# Side-chain changes in a minibinder against Lentzea EspC

The target is the excreted virulence factor EspC (type VII ESX diderm) from Lentzea.

Target sequence: MAGYEVVTRDLREEAKLWQEKADRAEPIVRAVRDAYLTETAFFVGDLATLGVGLATAALEASQYEDFRAFIEKCLTGAVTEFNQIDHALRAIADEYERAESVTEIDLRKFYG

Starting binder: MKELAELLKALVKLVIGSSSSEAKEAVKKLVKAFLEFSEDFDDDPESRELYRMLRKEYRKLSRS

Modelled complex:
């Protein structure tokens, strides 16, 4: 096995690890999206406390959604980065293979 | 991942103080999903710290 073939194999194996990270993170992104809640989830009260109950629910829902949405944003950003690393490593491996093929062809022509 | 850990802790703190059982359950399920994800990354100190933190937060939610 040529030295360039070992390097490209290692690069592709590393890319697969990053792809697996992205794949395993996708269900977590879905879990964050599924954690969405409306204001009704936070309402506590009756007719006597209706105004306070509505104001409290709106505040809690806003705070909850801020954290949930930011978590989602961080996760989807991480998934994007994992996929970009996977792609970049595969592109580097492809480039090494192309360069090695050209070199082998040139040597055969010259010495051949 | 430290940013995610702090955000999850803040979310847990928010819902533990809430009267909303629905919110507590939603966050409990979310923390459980993160726990299951982090179990596979025990060869990195940062990942092990995340796992311990998530387990602690899950226990708090289970008691609330």
């Amino acid at each position: 096995m040529a030295g360039y073939e070992v390097v490209t194999r290692d690069l592709r194996e590393e890319a697969k690890l990053w792809q697996e990270k992205a794949d395993r993170a996708e269900p977590i992104v879905r879990a964050v999206r599924d954690a969405y809640l409306t204001e009704t989830a936070f309402f506590v009260g009756d007719l006597a406390t209706l105004g306070v109950g509505l104001a409290t629910a709106a505040l809690e829902a806003s705070q909850y959604e801020d954290f949930r949405a930011f978590i989602e944003k961080c996760l989807t950003g991480a998934v994007t980065e994992f996929n970009q690393i996977d792609h970049a490593l595969r592109a580097i491996a492809d480039e090494y293979e192309r360069a090695e093929s050209v070199t082998e062809i040139d040597l055969r022509k010259f010495y051949g | 991942m430290k940013e995610l850990a702090e955000l999850l802790k803040a979310l847990v703190k928010l819902v533990i103080g809430s009267s909303s059982s629905e919110a507590k359950e939603a966050v409990k399920k979310l923390v459980k999903a993160f726990l299951e994800f982090s179990e596979d990354f025990d060869d990195d100190p940062e990942s092990r710290e995340l796992y311990r933190m998530l387990r602690k937060e899950y226990r708090k939610l289970s008691r609330s």

All structures and outcomes here are computed predictions, and none has been checked by experiment.

## Round 1: L14N and L30I

The predicted effect is strongly negative. In the starting binder, L14 on helix 1 rests against target Q63 and Y64, and L30 on helix 2 against target A31 and V32. The variant cannot be placed reliably. Asparagine gives up hydrophobic surface and isoleucine branches closer to the backbone, so either could spoil the fit.

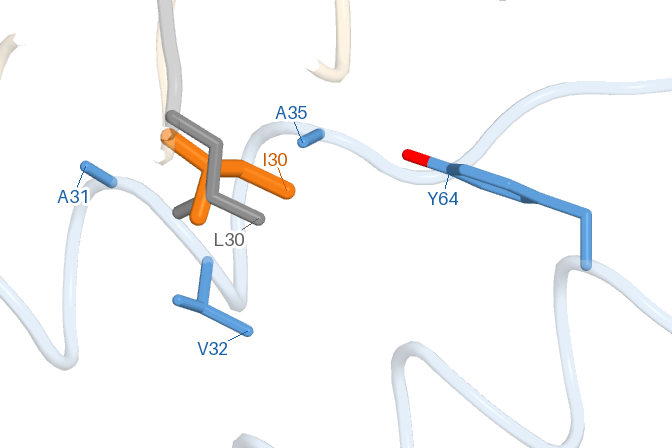
L30I beside target A31, V32, A35 and Y64, with the old side chain gray, the new one orange and the target's residues blue. Here and below, any dashes link polar atoms that lie close in one sampled model; the discussion ignores those that don't recur across predictions.

## Round 2: L4A, L7M, A10P and A26G

This variant ranks worse than the start. The binder repositions: residue 4 trades target C74 for F70, residue 7 loses target I71, and residue 10 leaves target F67. G26 gains a backbone hydrogen bond to target Y64, but proline within helix 1 is a plausible liability.

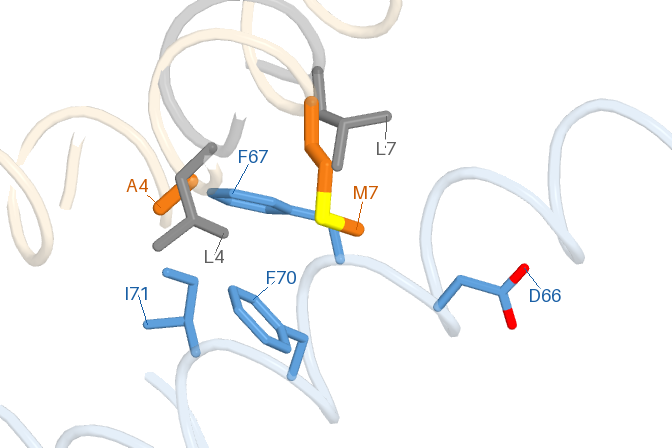
L7M and L4A near target D66, F67, F70 and I71, with the old binder overlaid on the new pose.

## Round 3: V15E, S18I, E22Q and L30I

The result is a much poorer predicted binder, with no dependable placement. Binder V15 normally meets target Y64, so V15E may put charge against an aromatic ring. The changes also disturb E22, beside target L37 and A41, the peripheral S18 and, again, L30.

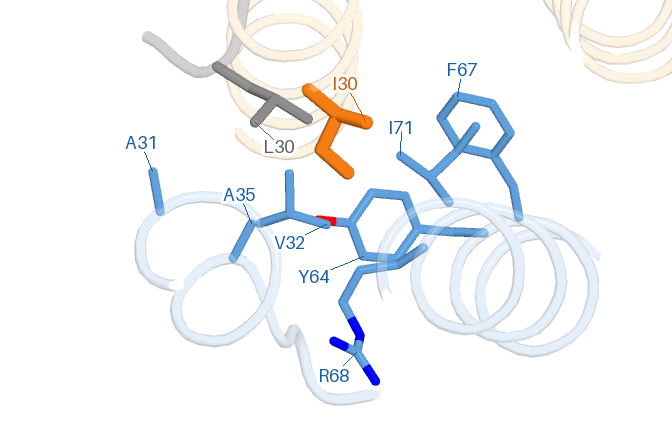
L30I among target V32, Y64, F67, R68 and I71.

## Round 4: L7Y and A26G

Together these are predicted to be very harmful. Binder L7 spans target F67, F70 and I71, whereas tyrosine keeps only F67, perhaps because its rigid ring fits poorly. G26 only grazes target L37, and binder L14 and V15 both lose target Y64.

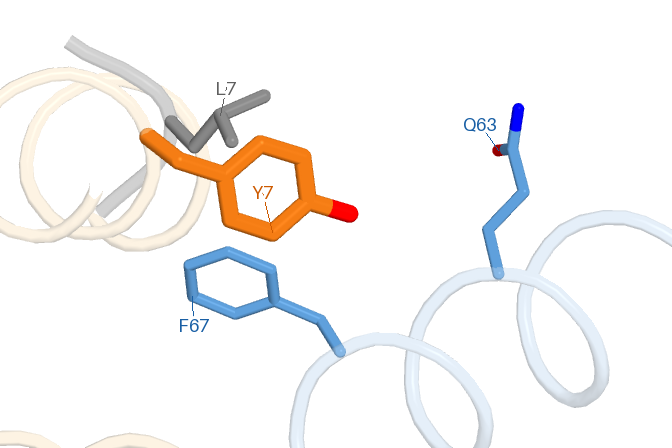
L7Y near target Q63 and F67, with the old binder overlaid on the new pose.

## Round 5: L14Q, A23G, A33L and D42F

The set is predicted to be harmless, ranking about level with the start, which remains the running best. In a shifted pose, binder L33 covers target I28, A31 and V32, G23 hydrogen-bonds to target A41, and binder F42 reaches target A78. Losses may cancel these gains: residue 14 exchanges target Q63 and Y64 for E60, and binder L4, L7 and L8 leave target I71.

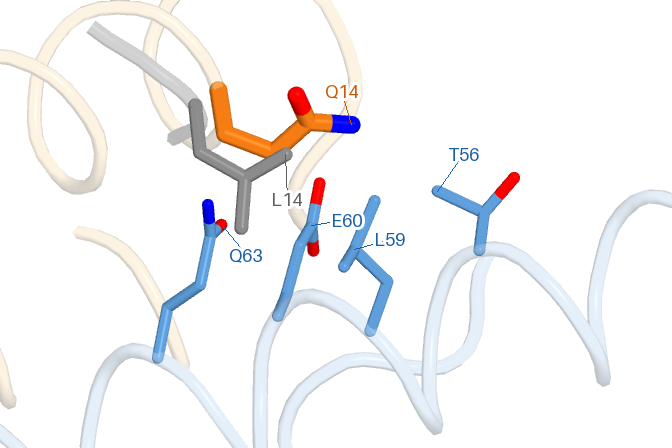
L14Q near target T56, L59, E60 and Q63, with the old binder overlaid on the new pose.

## Round 6: L4I, L11M, V15Q and V27I

The design ranks far worse. Binder M11 adds target Q63 and I27 retains target Y64, but Q15 loses that tyrosine. As the binder moves, residue 4 swaps target I71 and C74 for F70, and L7 and L8 also leave target I71. Thinner hydrophobic packing along helix 1 may be responsible.

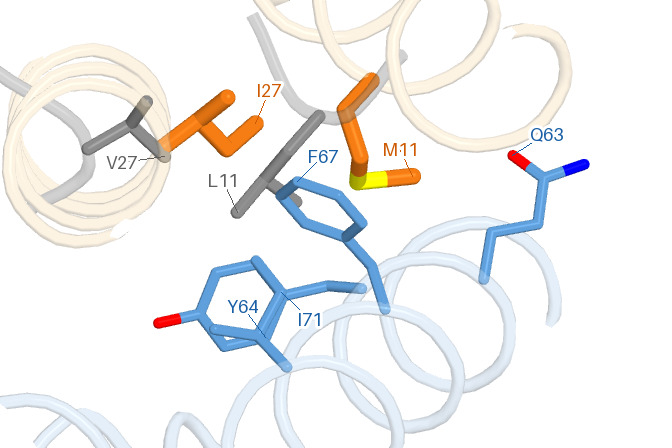
L11M and V27I beside target Q63, Y64, F67 and I71.

## Round 7: A10F and F41H

This pair has a large negative predicted effect, and the binding mode becomes uncertain. A10F may crowd target F67, which the small alanine already touches. On helix 2, F41H puts a smaller, more polar ring where phenylalanine lies along target K21 and R24.

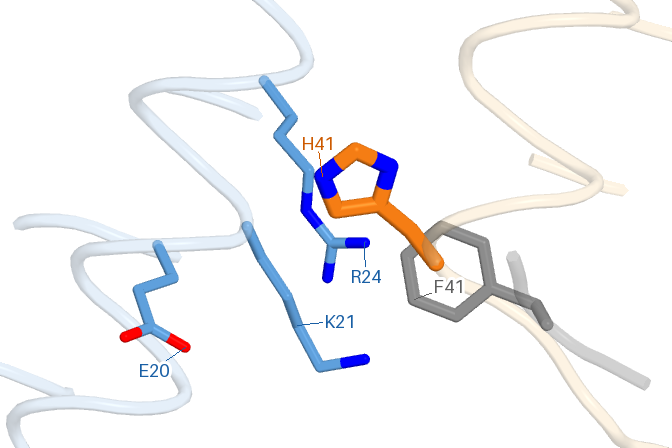
F41H near target E20, K21 and R24, with the variant overlaid on the earlier pose.

## Round 8: L14M and F41Y

These conservative changes give a much poorer predicted binder. Binder M14 keeps target Q63 and Y64, while Y41 hydrogen-bonds to the backbone of target K21 but loses R24. Binder V15 also leaves target Y64. Such modest differences do not fully explain the drop.

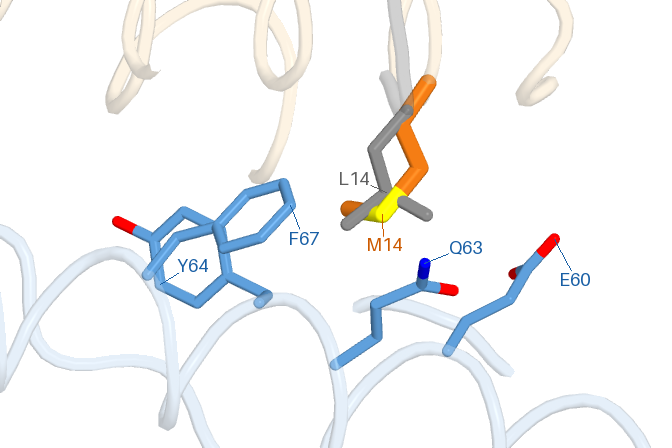
L14M beside target E60, Q63, Y64 and F67.

## Round 9: L14N and S21E

The predicted effect is again strongly negative, with no reliable complex. Binder S21 has no lasting target contact, so suspicion falls on L14N. Since glutamine is tolerated in round 5's combination, asparagine's short reach may matter more than polarity alone.

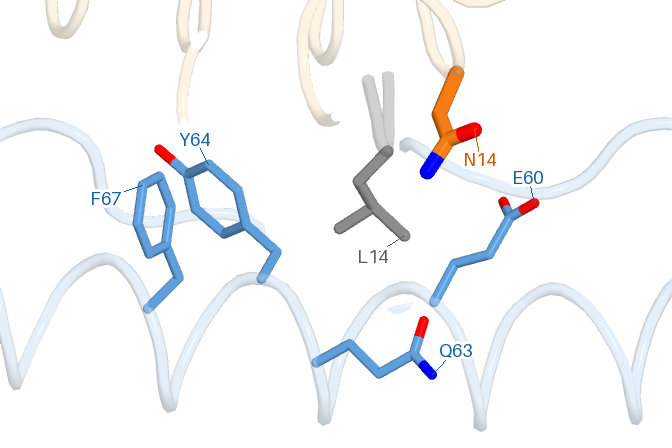
L14N near target E60, Q63, Y64 and F67.

## Round 10: E3Q, L7M, A26G and A33L

This combination is predicted to be very helpful, and all four changes enter the running best. The binder settles differently, with Q3 against target F70 and flexible M7 across target D66, F67 and F70. L33 covers target I28, A31 and V32, a hydrophobic patch that alanine hardly reaches, while G26 makes little contact.

L7M and A26G also appear in losing variants, and A33L in a neutral one, so the benefit seems to depend on context.

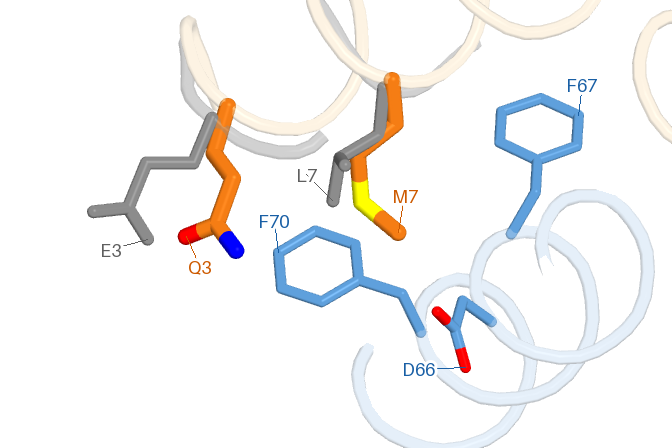
L7M and E3Q near target D66, F67 and F70, with the old binder overlaid on the new pose.

## Round 11: L4V, M7Y, L11S and L30M

Against the new running best, this ranks far worse and has no trustworthy placement. All four replaced binder residues touch target F67, and L11 and L30 also meet target Y64. Shrinking positions 4 and 11 while reshaping the others probably dismantles this hydrophobic cluster.

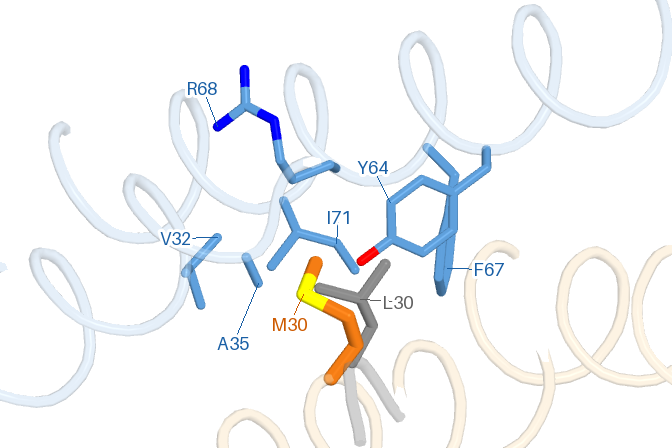
L30M among target V32, Y64, F67, R68 and I71.

## Round 12: Q3W, L4M, L8V and L33V

The changes are predicted to be very harmful, leaving the pose unresolved. Shorter valines may fall short of target F67 from position 8 and target I28, A31 and V32 from position 33. Q3W and L4M also alter the binder's fit around target F70.

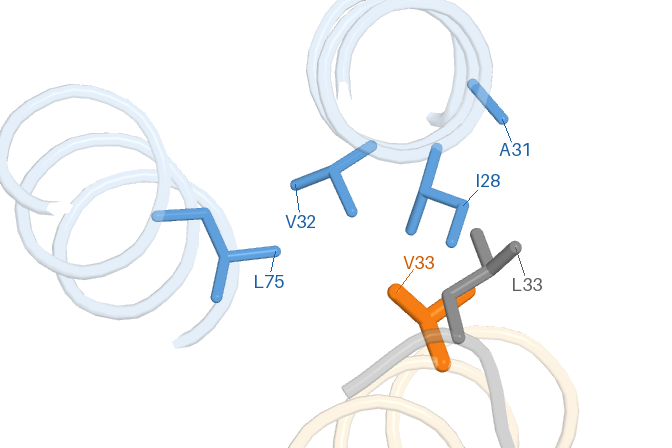
L33V near target I28, A31, V32 and L75, with the variant overlaid on the earlier pose.

## Round 13: M1S, K9V, L14N and D40E

This is a far poorer predicted binder, despite a salt bridge from binder E40 to target R24. S1 loses target C74, and N14 loses leucine's contacts with target L59, E60 and Q63, again suggesting insufficient reach. Binder position 9 has no stable target contact either way.

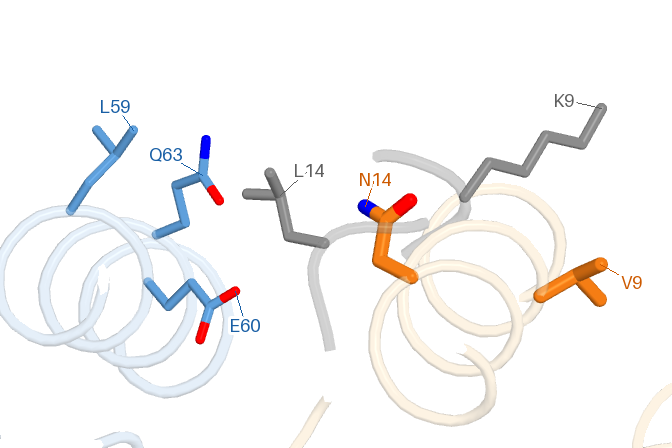
L14N and K9V, shown with target L59, E60 and Q63.

## Round 14: Q3M, E22N, L33F and D40L

The ranking is much worse, and no convincing complex emerges. Phenylalanine at binder position 33 may be too bulky for target I28, A31 and V32. However, Q3 beside target F70, E22 beside target A41 and D40 near target R24 change too, so the cause stays open.

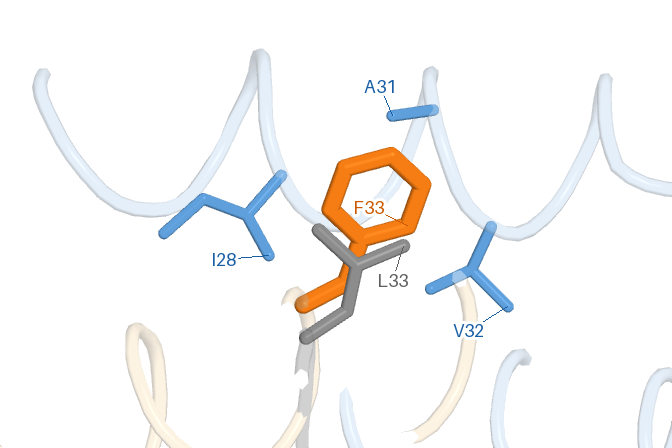
L33F beside target I28, A31 and V32.

## Round 15: L4K, L8F, L30I and D40E

The predicted effect is heavily negative. Binder K4 keeps target F70 but loses F67 and I71, suggesting that charge suits this hydrophobic site poorly. F8 retains target F67, and I30 trades target V32 for A35 and I71. Once more, E40's salt bridge to target R24 fails to rescue the design.

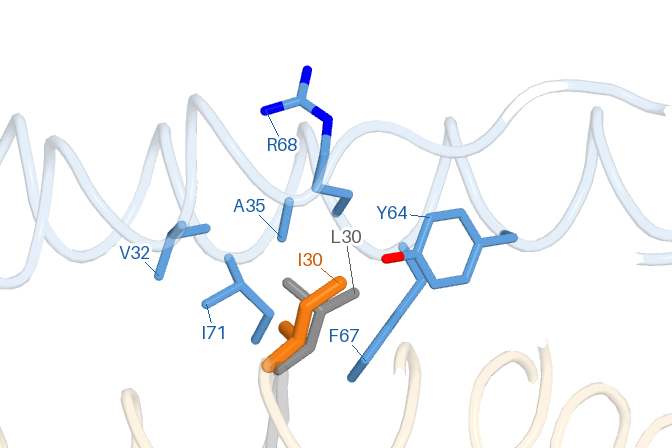
L30I among target V32, A35, Y64, F67, R68 and I71.

## Round 16: A23G and D42F

The pair is predicted to be helpful, and both changes join the running best. Binder residue 23 exchanges its contact with target F42 for a backbone-to-backbone hydrogen bond with target A41, plausibly because glycine allows a closer approach. Binder V15 and S20 now meet target F42.

In the loop after helix 2, the binder's new F42 lies against target L75 and A78, hydrophobic surface that aspartate leaves unused. Either change could supply the gain.

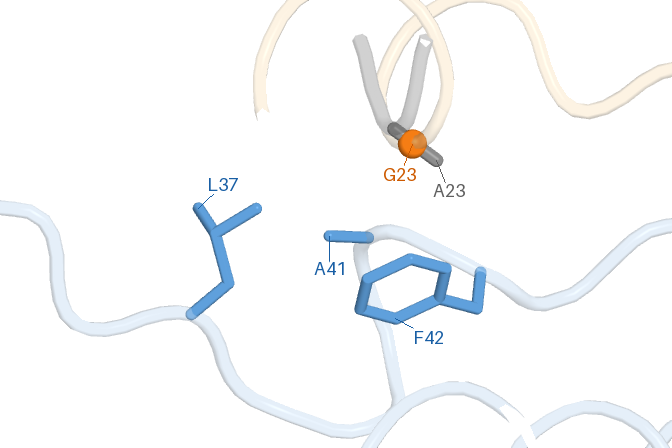
A23G beside target L37, A41 and F42.

## Round 17: M7L, G26I, L30P and E36Q

This variant ranks far worse and cannot be positioned with confidence. L30P probably distorts helix 2 where it meets target V32, Y64, F67 and R68, and G26I adds bulk near target L37 and Y64. Binder M7, on target F67, and E36, on target I28, are replaced as well.

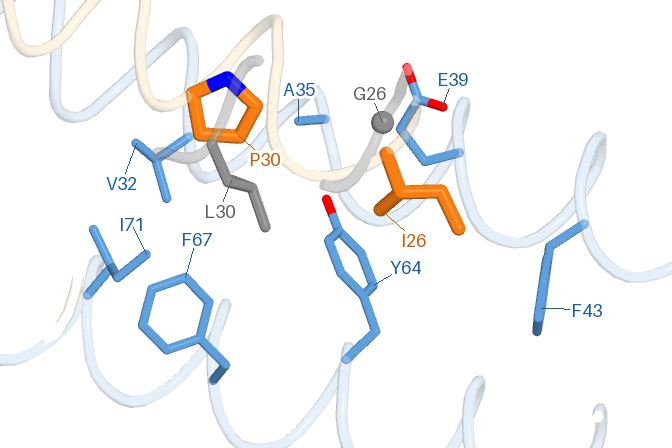
L30P and G26I near target V32, A35, Y64, F67 and I71.

## Round 18: L11N, G23W, L30I and F41Y

The outcome is a much poorer predicted binder. Binder N11 and I30 both lose target Y64, and W23 meets target E60 and Y64 but gives up the hydrogen bond to target A41. Y41 bonds to target K21's backbone while losing R24 and A25. The damage may be spread across the interface.

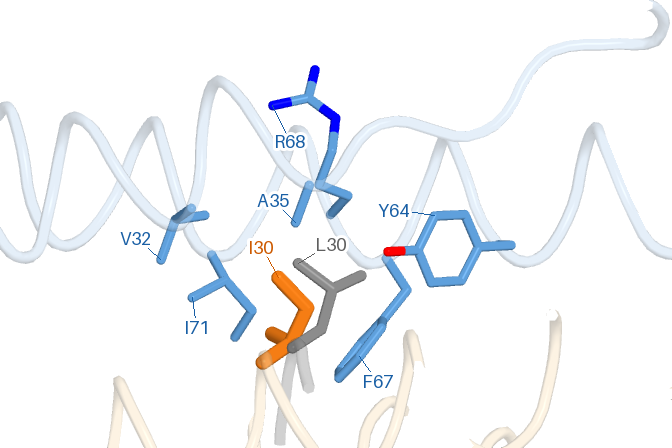
L30I beside target V32, A35, Y64, F67, R68 and I71.

## Round 19: Q3K, S18M, F34V and F41I

These changes are predicted to be very harmful. Binder K3 leaves target F70, and M18 replaces serine's hydrogen bond to target E60 with packing. V34 loses target L75 and I41 loses target R24, suggesting that smaller side chains cannot cover what the phenylalanines do.

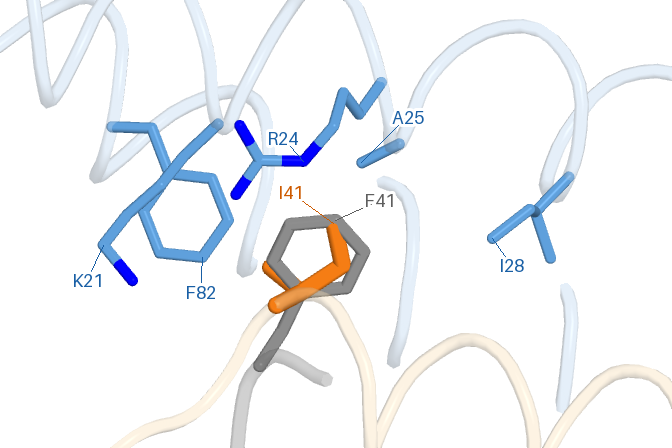
F41I near target K21, R24, A25, I28 and F82.

## What this target wants from a binder

The overall best comes from round 16 and carries E3Q, L7M, A23G, A26G, A33L and D42F. It ranks far better than the start, with a confidently predicted interface.

Final binder: MKQLAEMLKALVKLVIGSSSSEGKEGVKKLVKLFLEFSEDFFDDPESRELYRMLRKEYRKLSRS

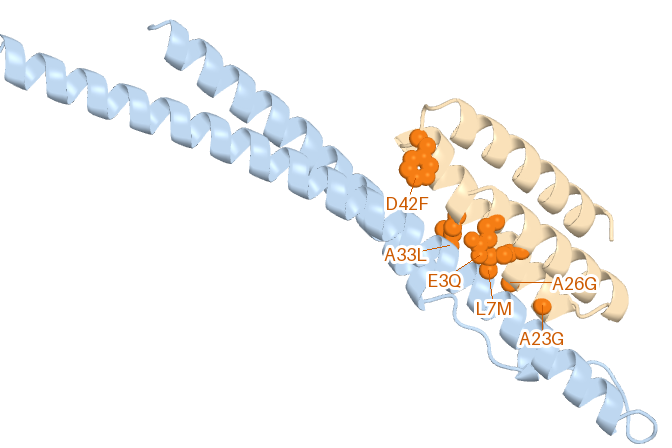
The final complex, with the target pale blue, the binder pale orange and side chains that differ from the start as orange spheres.

The predictions favor aliphatic side chains around target Y64, F67 and F70: binder L4, M7, L8, L11, V27, L30 and V31, with neutral Q3 at the edge. Position 14 appears to need leucine's reach toward target L59, E60 and Q63. Binder L33 suits target I28, A31 and V32, while phenylalanines at 34, 37, 41 and 42 cover the surface formed by target A25, L75, A78 and F82.

Near target A41 and E60, the predictions favor small residues that allow hydrogen bonds: binder S18, S20 and G23. Glycine is also retained at 26.

They disfavor helical prolines, charged or short polar residues at hydrophobic contacts, tyrosine at 7 and asparagine at 14. Every variant replacing binder L30 or F41 ranks far worse, even with similar side chains. Because changes always come in groups, these preferences remain inferences about individual positions.